Client: What does the starting design look like? The target is LolA, the outer membrane lipoprotein carrier protein, from Sphaerotilaceae.

Target: MRAQTFDLATLMQRMAQRKSGQARFTEERIVSGIDSPLTASGVLSYAAPDRFTRQTLQPTQETMAVQGRTLLLKRSGRTRQMDMDTVPELAALLDALRATLTGDSALLHRHFTVSLSGNDAQWTLRLLPADERLARQVQQIELVGQGADLRSIELRLTGGDRSLMLIEPLSPLAPAPR

Starting minibinder: DEDRRLRAALLGEVLASFQLAGYSDALDPEIAVRIVRSAFRNAGVDGEAAAEEFLEDMYPDVVERLRRKRRRR

This is the structural model for those sequences.
């Protein structure tokens, strides 16, 4: 029986070839104490090696941006800036996203137990916190993709809160030169 | 300990920001405030002062909506 090796190394190599991207997202959240799921939509942007932006457009305009080791939160003309290295849990979460987008397997394993399932047509990457500090906040992160395209992110928090973000690329990236 | 307190407050801000992430206008202001307070508590922040300061600084419209709601009672 052919067990074709679609493995983490192959996935990470494919992800590393993508240097930038934009996508539309929709998100649904289940929050304890709220009867109906919350929904939001907006735009995601990524530029290697270390820039990521979530721009929520509805229901409220807010921007969450990472550049380097800095997280910027911007709302209604107000800004908070945080050095992610001051908060280890934040650093771990942002490193998970960055490691996946840049194809850095070693960084991913630094913070998580990683399991991969599926194949190139549809894969699932499941991340479980390896660190007790992170595990107090996050139960699981699950990413689903197709080839090098990330299509959803599910976050399960301790206490039962969950979010599911669906991601739809807006513009194809220019292929890497050959 | 001062470093630990600062780190906990920053974690609280991150958790609150992720949970509100553009949803704040769609929420009942009492619920939005509860979410923020819970995030700071889950981050290990003692008391309510840090959460209230964050709300006033980053979500003053939520705070004002809560005040208006309470005046109508």
């Amino acid at each position: 029986m052919r067990a074709q090796t679609f493995d983490l190394a192959t996935l990470m190599q494919r992800m590393a070839q993508r240097k930038s991207g934009q996508a539309r997202f929709t998100e649904e959240r289940i929050v304890s104490g709220i009867d109906s799921p919350l929904t939001a939509s907006g735009v995601l942007s990524y530029a290697a090696p270390d820039r990521f932006t979530r721009q929520t457009l509805q229901p409220t305009q807010e921007t969450m941006a990472v550049q380097g080791r800095t997280l910027l939160l911007k709302r209604s003309g107000r800004t908070r800036q945080m050095d992610m290295d001051t908060v280890p849990e934040l650093a771990a979460l942002l490193d998970a996203l960055r490691a996946t987008l840049t194809g850095d397997s070693a960084l991913l394993h630094r913070h998580f137990t990683v399991s991969l399932s599926g194949n190139d047509a549809q894969w699932t990457l499941r991340l479980l916190p390896a660190d007790e500090r992170l595990a107090r906040q996050v139960q699981q992160i699950e990413l689903v993709g197709q080839g090098a395209d990330l299509r959803s992110i599910e976050l399960r928090l301790t206490g039962g809160d969950r979010s599911l973000m669906l991601i739809e690329p807006l513009s194809p990236l220019a292929p890497a030169p050959r | 300990d001062e470093d630990r307190r600062l780190r906990a407050a920053l974690l609280g801000e991150v958790l609150a920001s992720f949970q509100l992430a553009g949803y704040s206008d769609a929420l009942d202001p009492e619920i939005a405030v509860r979410i923020v307070r819970s995030a700071f508590r889950n981050a290990g922040v003692d008391g309510e002062a840090a959460a209230e300061e964050f709300l006033e600084d980053m979500y003053p419209d939520v705070v004002e909506r809560l005040r208006r709601k309470r005046r109508r009672r």

Consultant: The structures and outcomes here all come from computation, not measurement. The binder's first helix lays L10, L11 and V14 against target residues M82, T86, V87 and L90, with F18 on target M64. The following loop sets Y23 among target R29, L38, T39 and A40. Further along, binder D57, M58 and D61 meet a strand region bearing target R75, R78 and R80.

Client: What does Q19R do, in the first helix?

Consultant: It scores level with the start and is not kept. Glutamine's backbone hydrogen bond to target R29 gives way to packing on target V31 and a salt bridge with target D161. Binder D25 and A26 lose contacts, which may offset that gain.

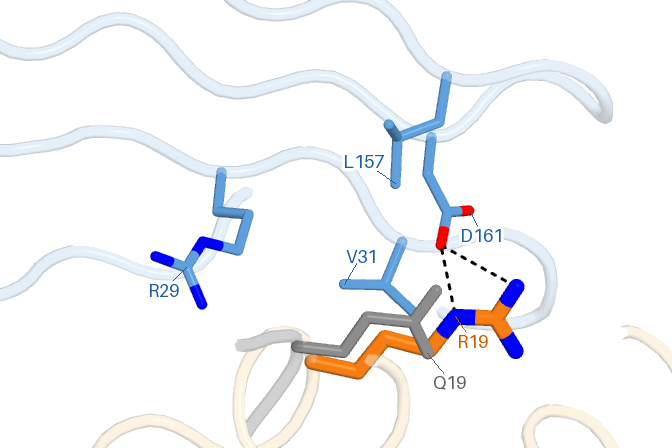
Q19R near target R29, V31 and D161, with the old side chain gray, the new one orange and target residues blue. In every panel, a dashed line is a polar contact in that particular model; the discussion ignores those that don't recur across predictions.

Client: And I35R with Y59I?

Consultant: The pair scores far below the start, with no reliable placement on the target. I35, in the second helix, originally rests on target V31, while loop residue Y59 hydrogen-bonds to target E62 and lies against R75. Either replacement could be responsible.

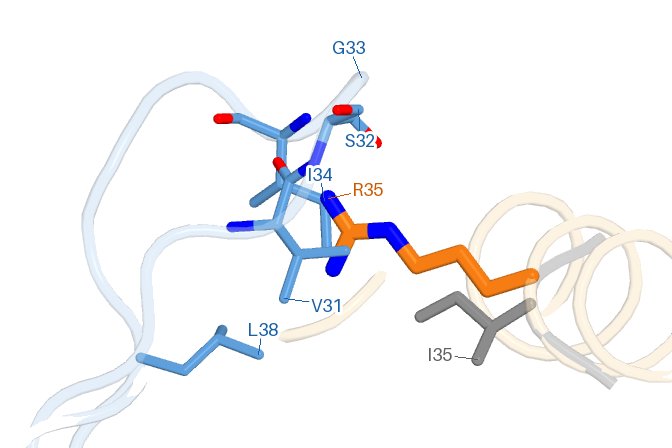
I35R, overlaid on the earlier pose, near target V31, I34 and L38.

Client: What about F18E and L20Q in the first helix?

Consultant: They are predicted to destabilize the complex severely, leaving its arrangement uncertain. F18 covers target M64, whereas L20 only grazes target R29. A charge may be unwelcome against methionine, but the mutations are not separated.

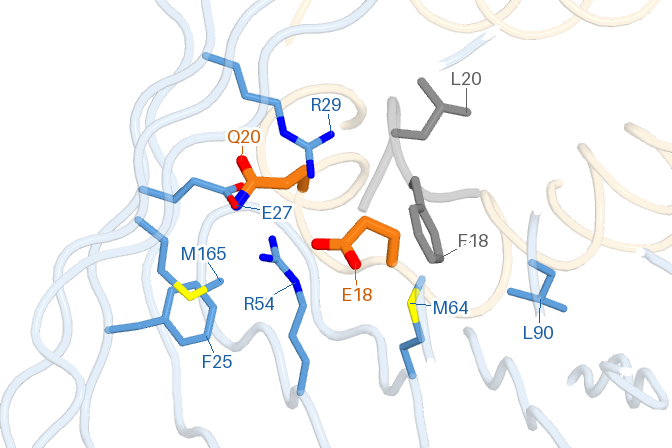
F18E and L20Q, overlaid on the earlier pose, near target R29, M64 and L90.

Client: How does L27V fare in the loop?

Consultant: The score hardly moves, so leucine stays. Both side chains lean on target L38, suggesting that a shorter hydrophobic group suffices.

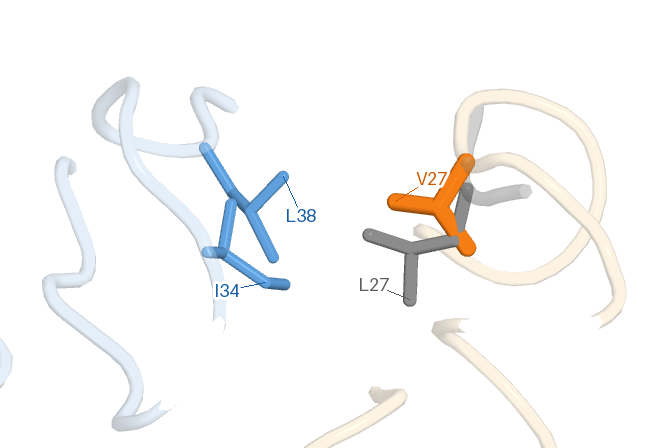
L27V beside target I34 and L38.

Client: What happens with L10T?

Consultant: It scores far above the start and becomes the working design. Leucine presses on target T86 and V87, while threonine only brushes these, M82 and D83. Binder V14, F54 and Y59 gain packing on target L71, R80 and L73 respectively, though some other contacts go. The smaller residue may let the first helix seat better.

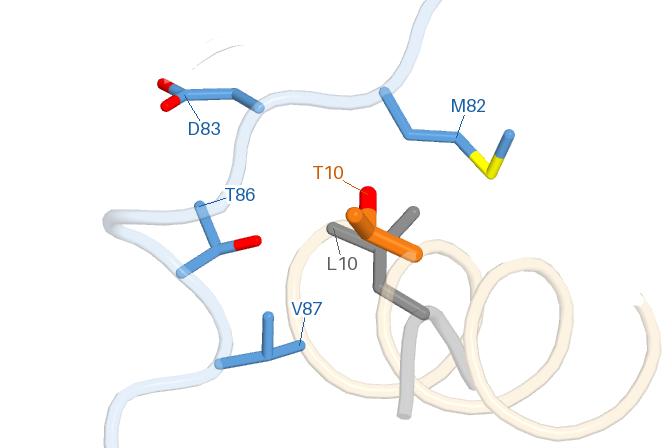
L10T near target M82, D83, T86 and V87.

Client: And F18I together with Y23E?

Consultant: This design falls far below the working design and has no dependable pose. It removes the ring on target M64 and the tyrosine that hydrogen-bonds to target E27 and lies across R29, L38, T39 and A40. Glutamate could also repel E27, but neither mutation can be singled out.

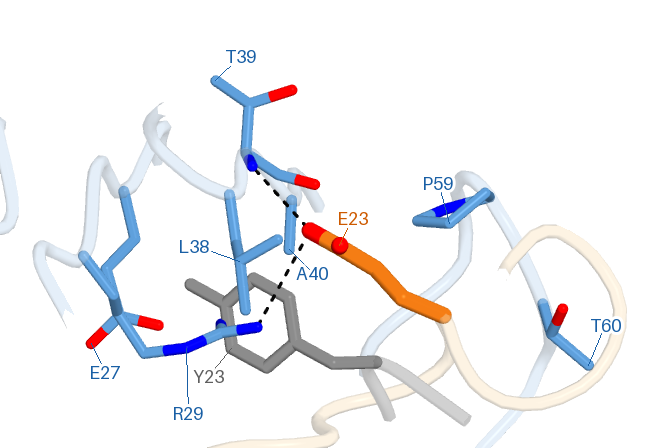
Y23E among target E27, R29, L38, T39 and A40.

Client: What about Q19R again, now with E56D in the third helix?

Consultant: Together they are predicted to stabilize the complex, and both join the working design. This time R19 keeps the backbone hydrogen bond to target R29 while pairing with target D161. Binder L15 and N42 also reach target Q137. Either acid at position 56 merely skims target R78, though this design alone cannot assign the credit.

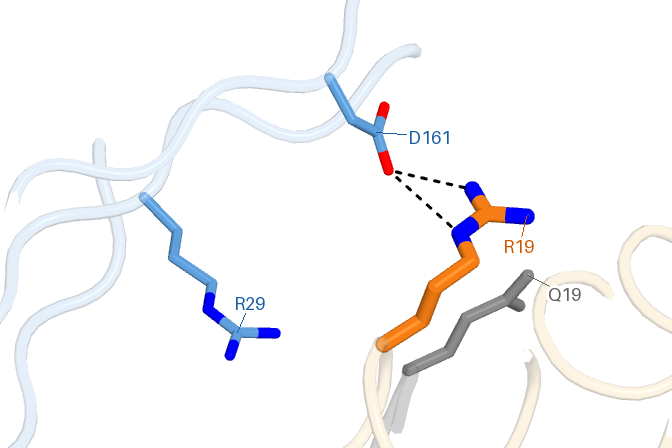
Q19R with target R29 and D161.

Client: What does F54Y do in the third helix?

Consultant: It scores below the working design and is dropped. Both rings lie on target R80, and the hydroxyl finds no target partner. Binder V14 loses target M82, but other contacts appear, so the cause is unclear.

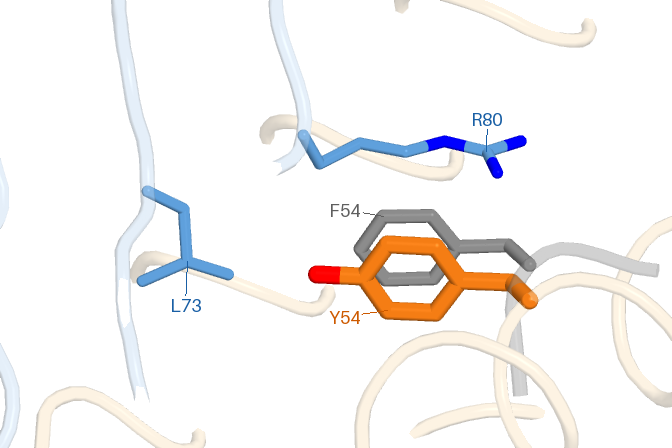
F54Y near target L73 and R80.

Client: And M58R, in the same helix?

Consultant: A large destabilization is predicted. Methionine fits against target L73, R78, T79 and R80. Arginine retains the backbone hydrogen bond to target R75 but packs only on R80, bringing like charges together. Repulsion and lost packing probably both count.

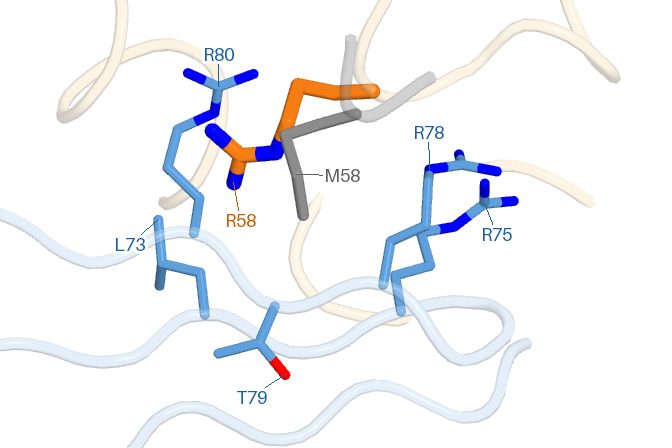
M58R among target L73, R75, R78, T79 and R80.

Client: How do A21V and P60I fare?

Consultant: They score far below the working design. In the loop, A21 makes backbone hydrogen bonds to target R54 and T56. Valine instead packs on R54 and M64 and bonds to R29, while binder G22 and D25 lose backbone bonds to target T60. In the fourth helix, isoleucine loosens proline's contact with target R78. The loop may be displaced, but either mutation could contribute.

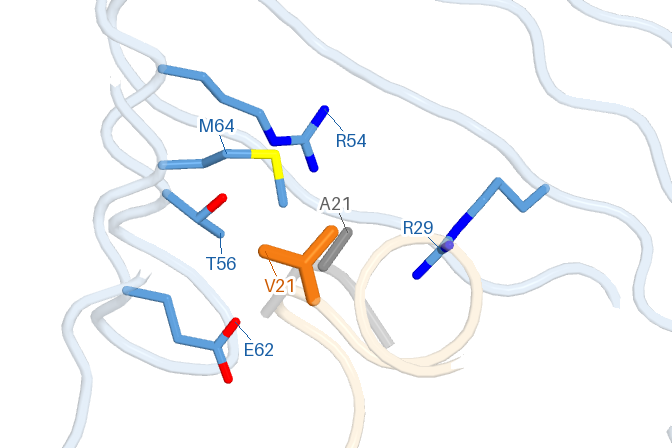
A21V near target R29, R54, T56 and M64.

Client: What about A21E with Y23F?

Consultant: The pair is predicted to destabilize the complex and is left behind. E21 forms salt bridges with target R29 and R54 but approaches the like charge of target E62. F23 preserves tyrosine's packing without its hydrogen bond to target E27. Crowding, repulsion or the missing hydroxyl might outweigh the new bridges.

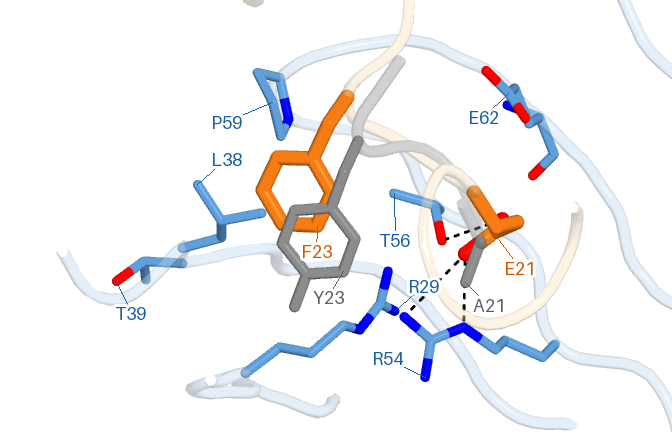
A21E and Y23F near target R29, L38, R54 and E62.

Client: And the reversal D56E?

Consultant: It scores about the same, so D56 remains. Aspartate's faint contact with target R78 disappears with glutamate. This suggests that R19 supplies most of the earlier pair's gain, even though it makes no difference in the starting design.

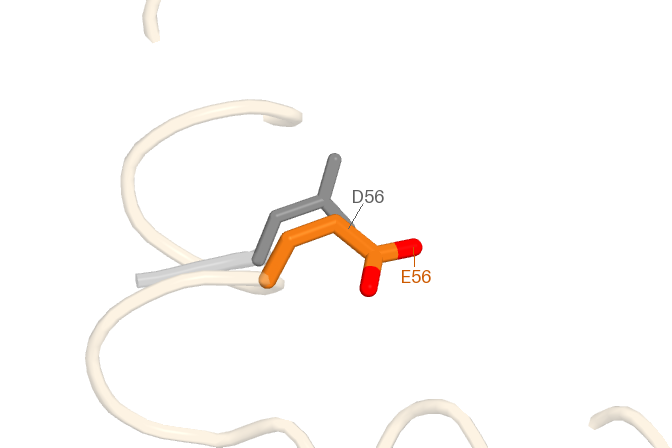
D56E, with no target residue close enough to draw.

Client: What does E53D do nearby?

Consultant: That mutation puts the score below the working design's. Glutamate forms a salt bridge with target R80, whereas aspartate holds no lasting contact. The charge is unchanged, so reach probably matters.

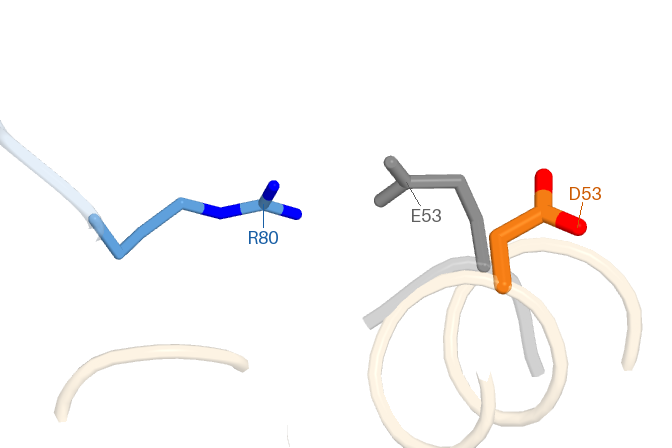
E53D and target R80.

Client: What about L11R in the first helix?

Consultant: It is predicted to stabilize the complex and enters the working design. Leucine sits on target V87 and L90. Arginine packs on T86 and V87, hydrogen-bonds to the T86 backbone and pairs with target E89, despite the nearby positive charge of target R133. A polar side chain seems to suit this spot.

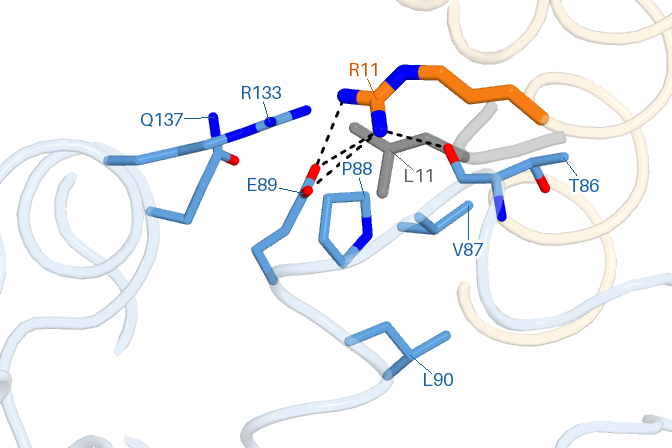
L11R near target T86, V87, E89, L90 and R133.

Client: And R11S?

Consultant: It scores level with the working design, which keeps R11. Serine retains the packing and backbone hydrogen bond at target T86, giving up V87, the E89 bridge and the proximity to R133. The shared hydrogen bond may therefore matter more than the charge.

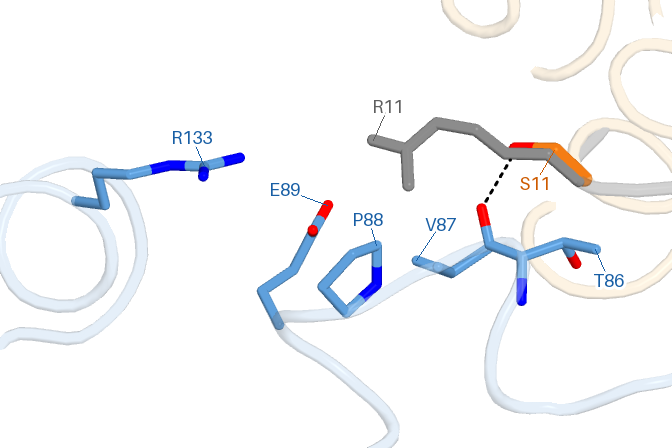
R11S near target T86, V87, E89 and R133.

Client: Which design is best overall?

Consultant: The one carrying L10T, L11R, Q19R and E56D. It scores far above the start, and its interface is predicted with confidence.

Final minibinder: DEDRRLRAATRGEVLASFRLAGYSDALDPEIAVRIVRSAFRNAGVDGEAAAEEFLDDMYPDVVERLRRKRRRR

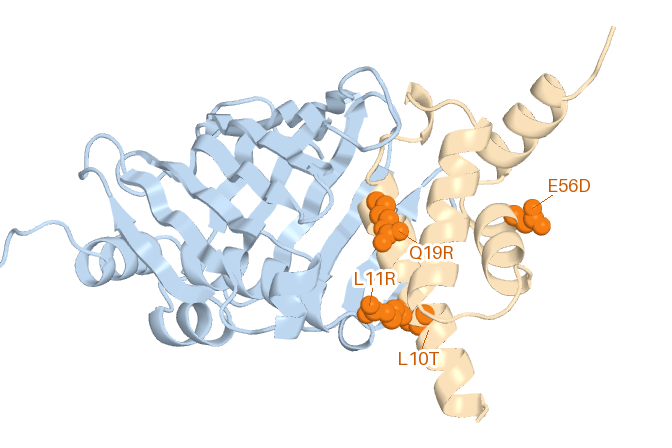
The final complex, with the target pale blue, the binder pale orange and side chains that differ from the start as orange spheres.

Client: So what does this target want from a binder?

Consultant: In the first helix, the predictions favor threonine over leucine at position 10 and a hydrogen-bond donor at 11, facing target T86. Binder V14 and F18 cover a hydrophobic patch that includes target M64, L71, M82 and L90. Arginine at 19 appears useful alongside T10, although its bridge to target D161 is absent from the final model.

In the loop, they favor keeping A21 small and Y23 bonded to target E27, though the evidence for these, as for F18, comes only from paired mutations. Position 27 accepts leucine or valine.

Against target R75, R78 and R80, they favor long-reaching glutamate at 53, phenylalanine at 54 and uncharged methionine at 58, with binder D57 and D61 supplying salt bridges. Position 56 takes either acid. They weigh against a positive charge at 58, a shorter acid at 53 and tyrosine at 54, and an added salt bridge is no guarantee of a better score.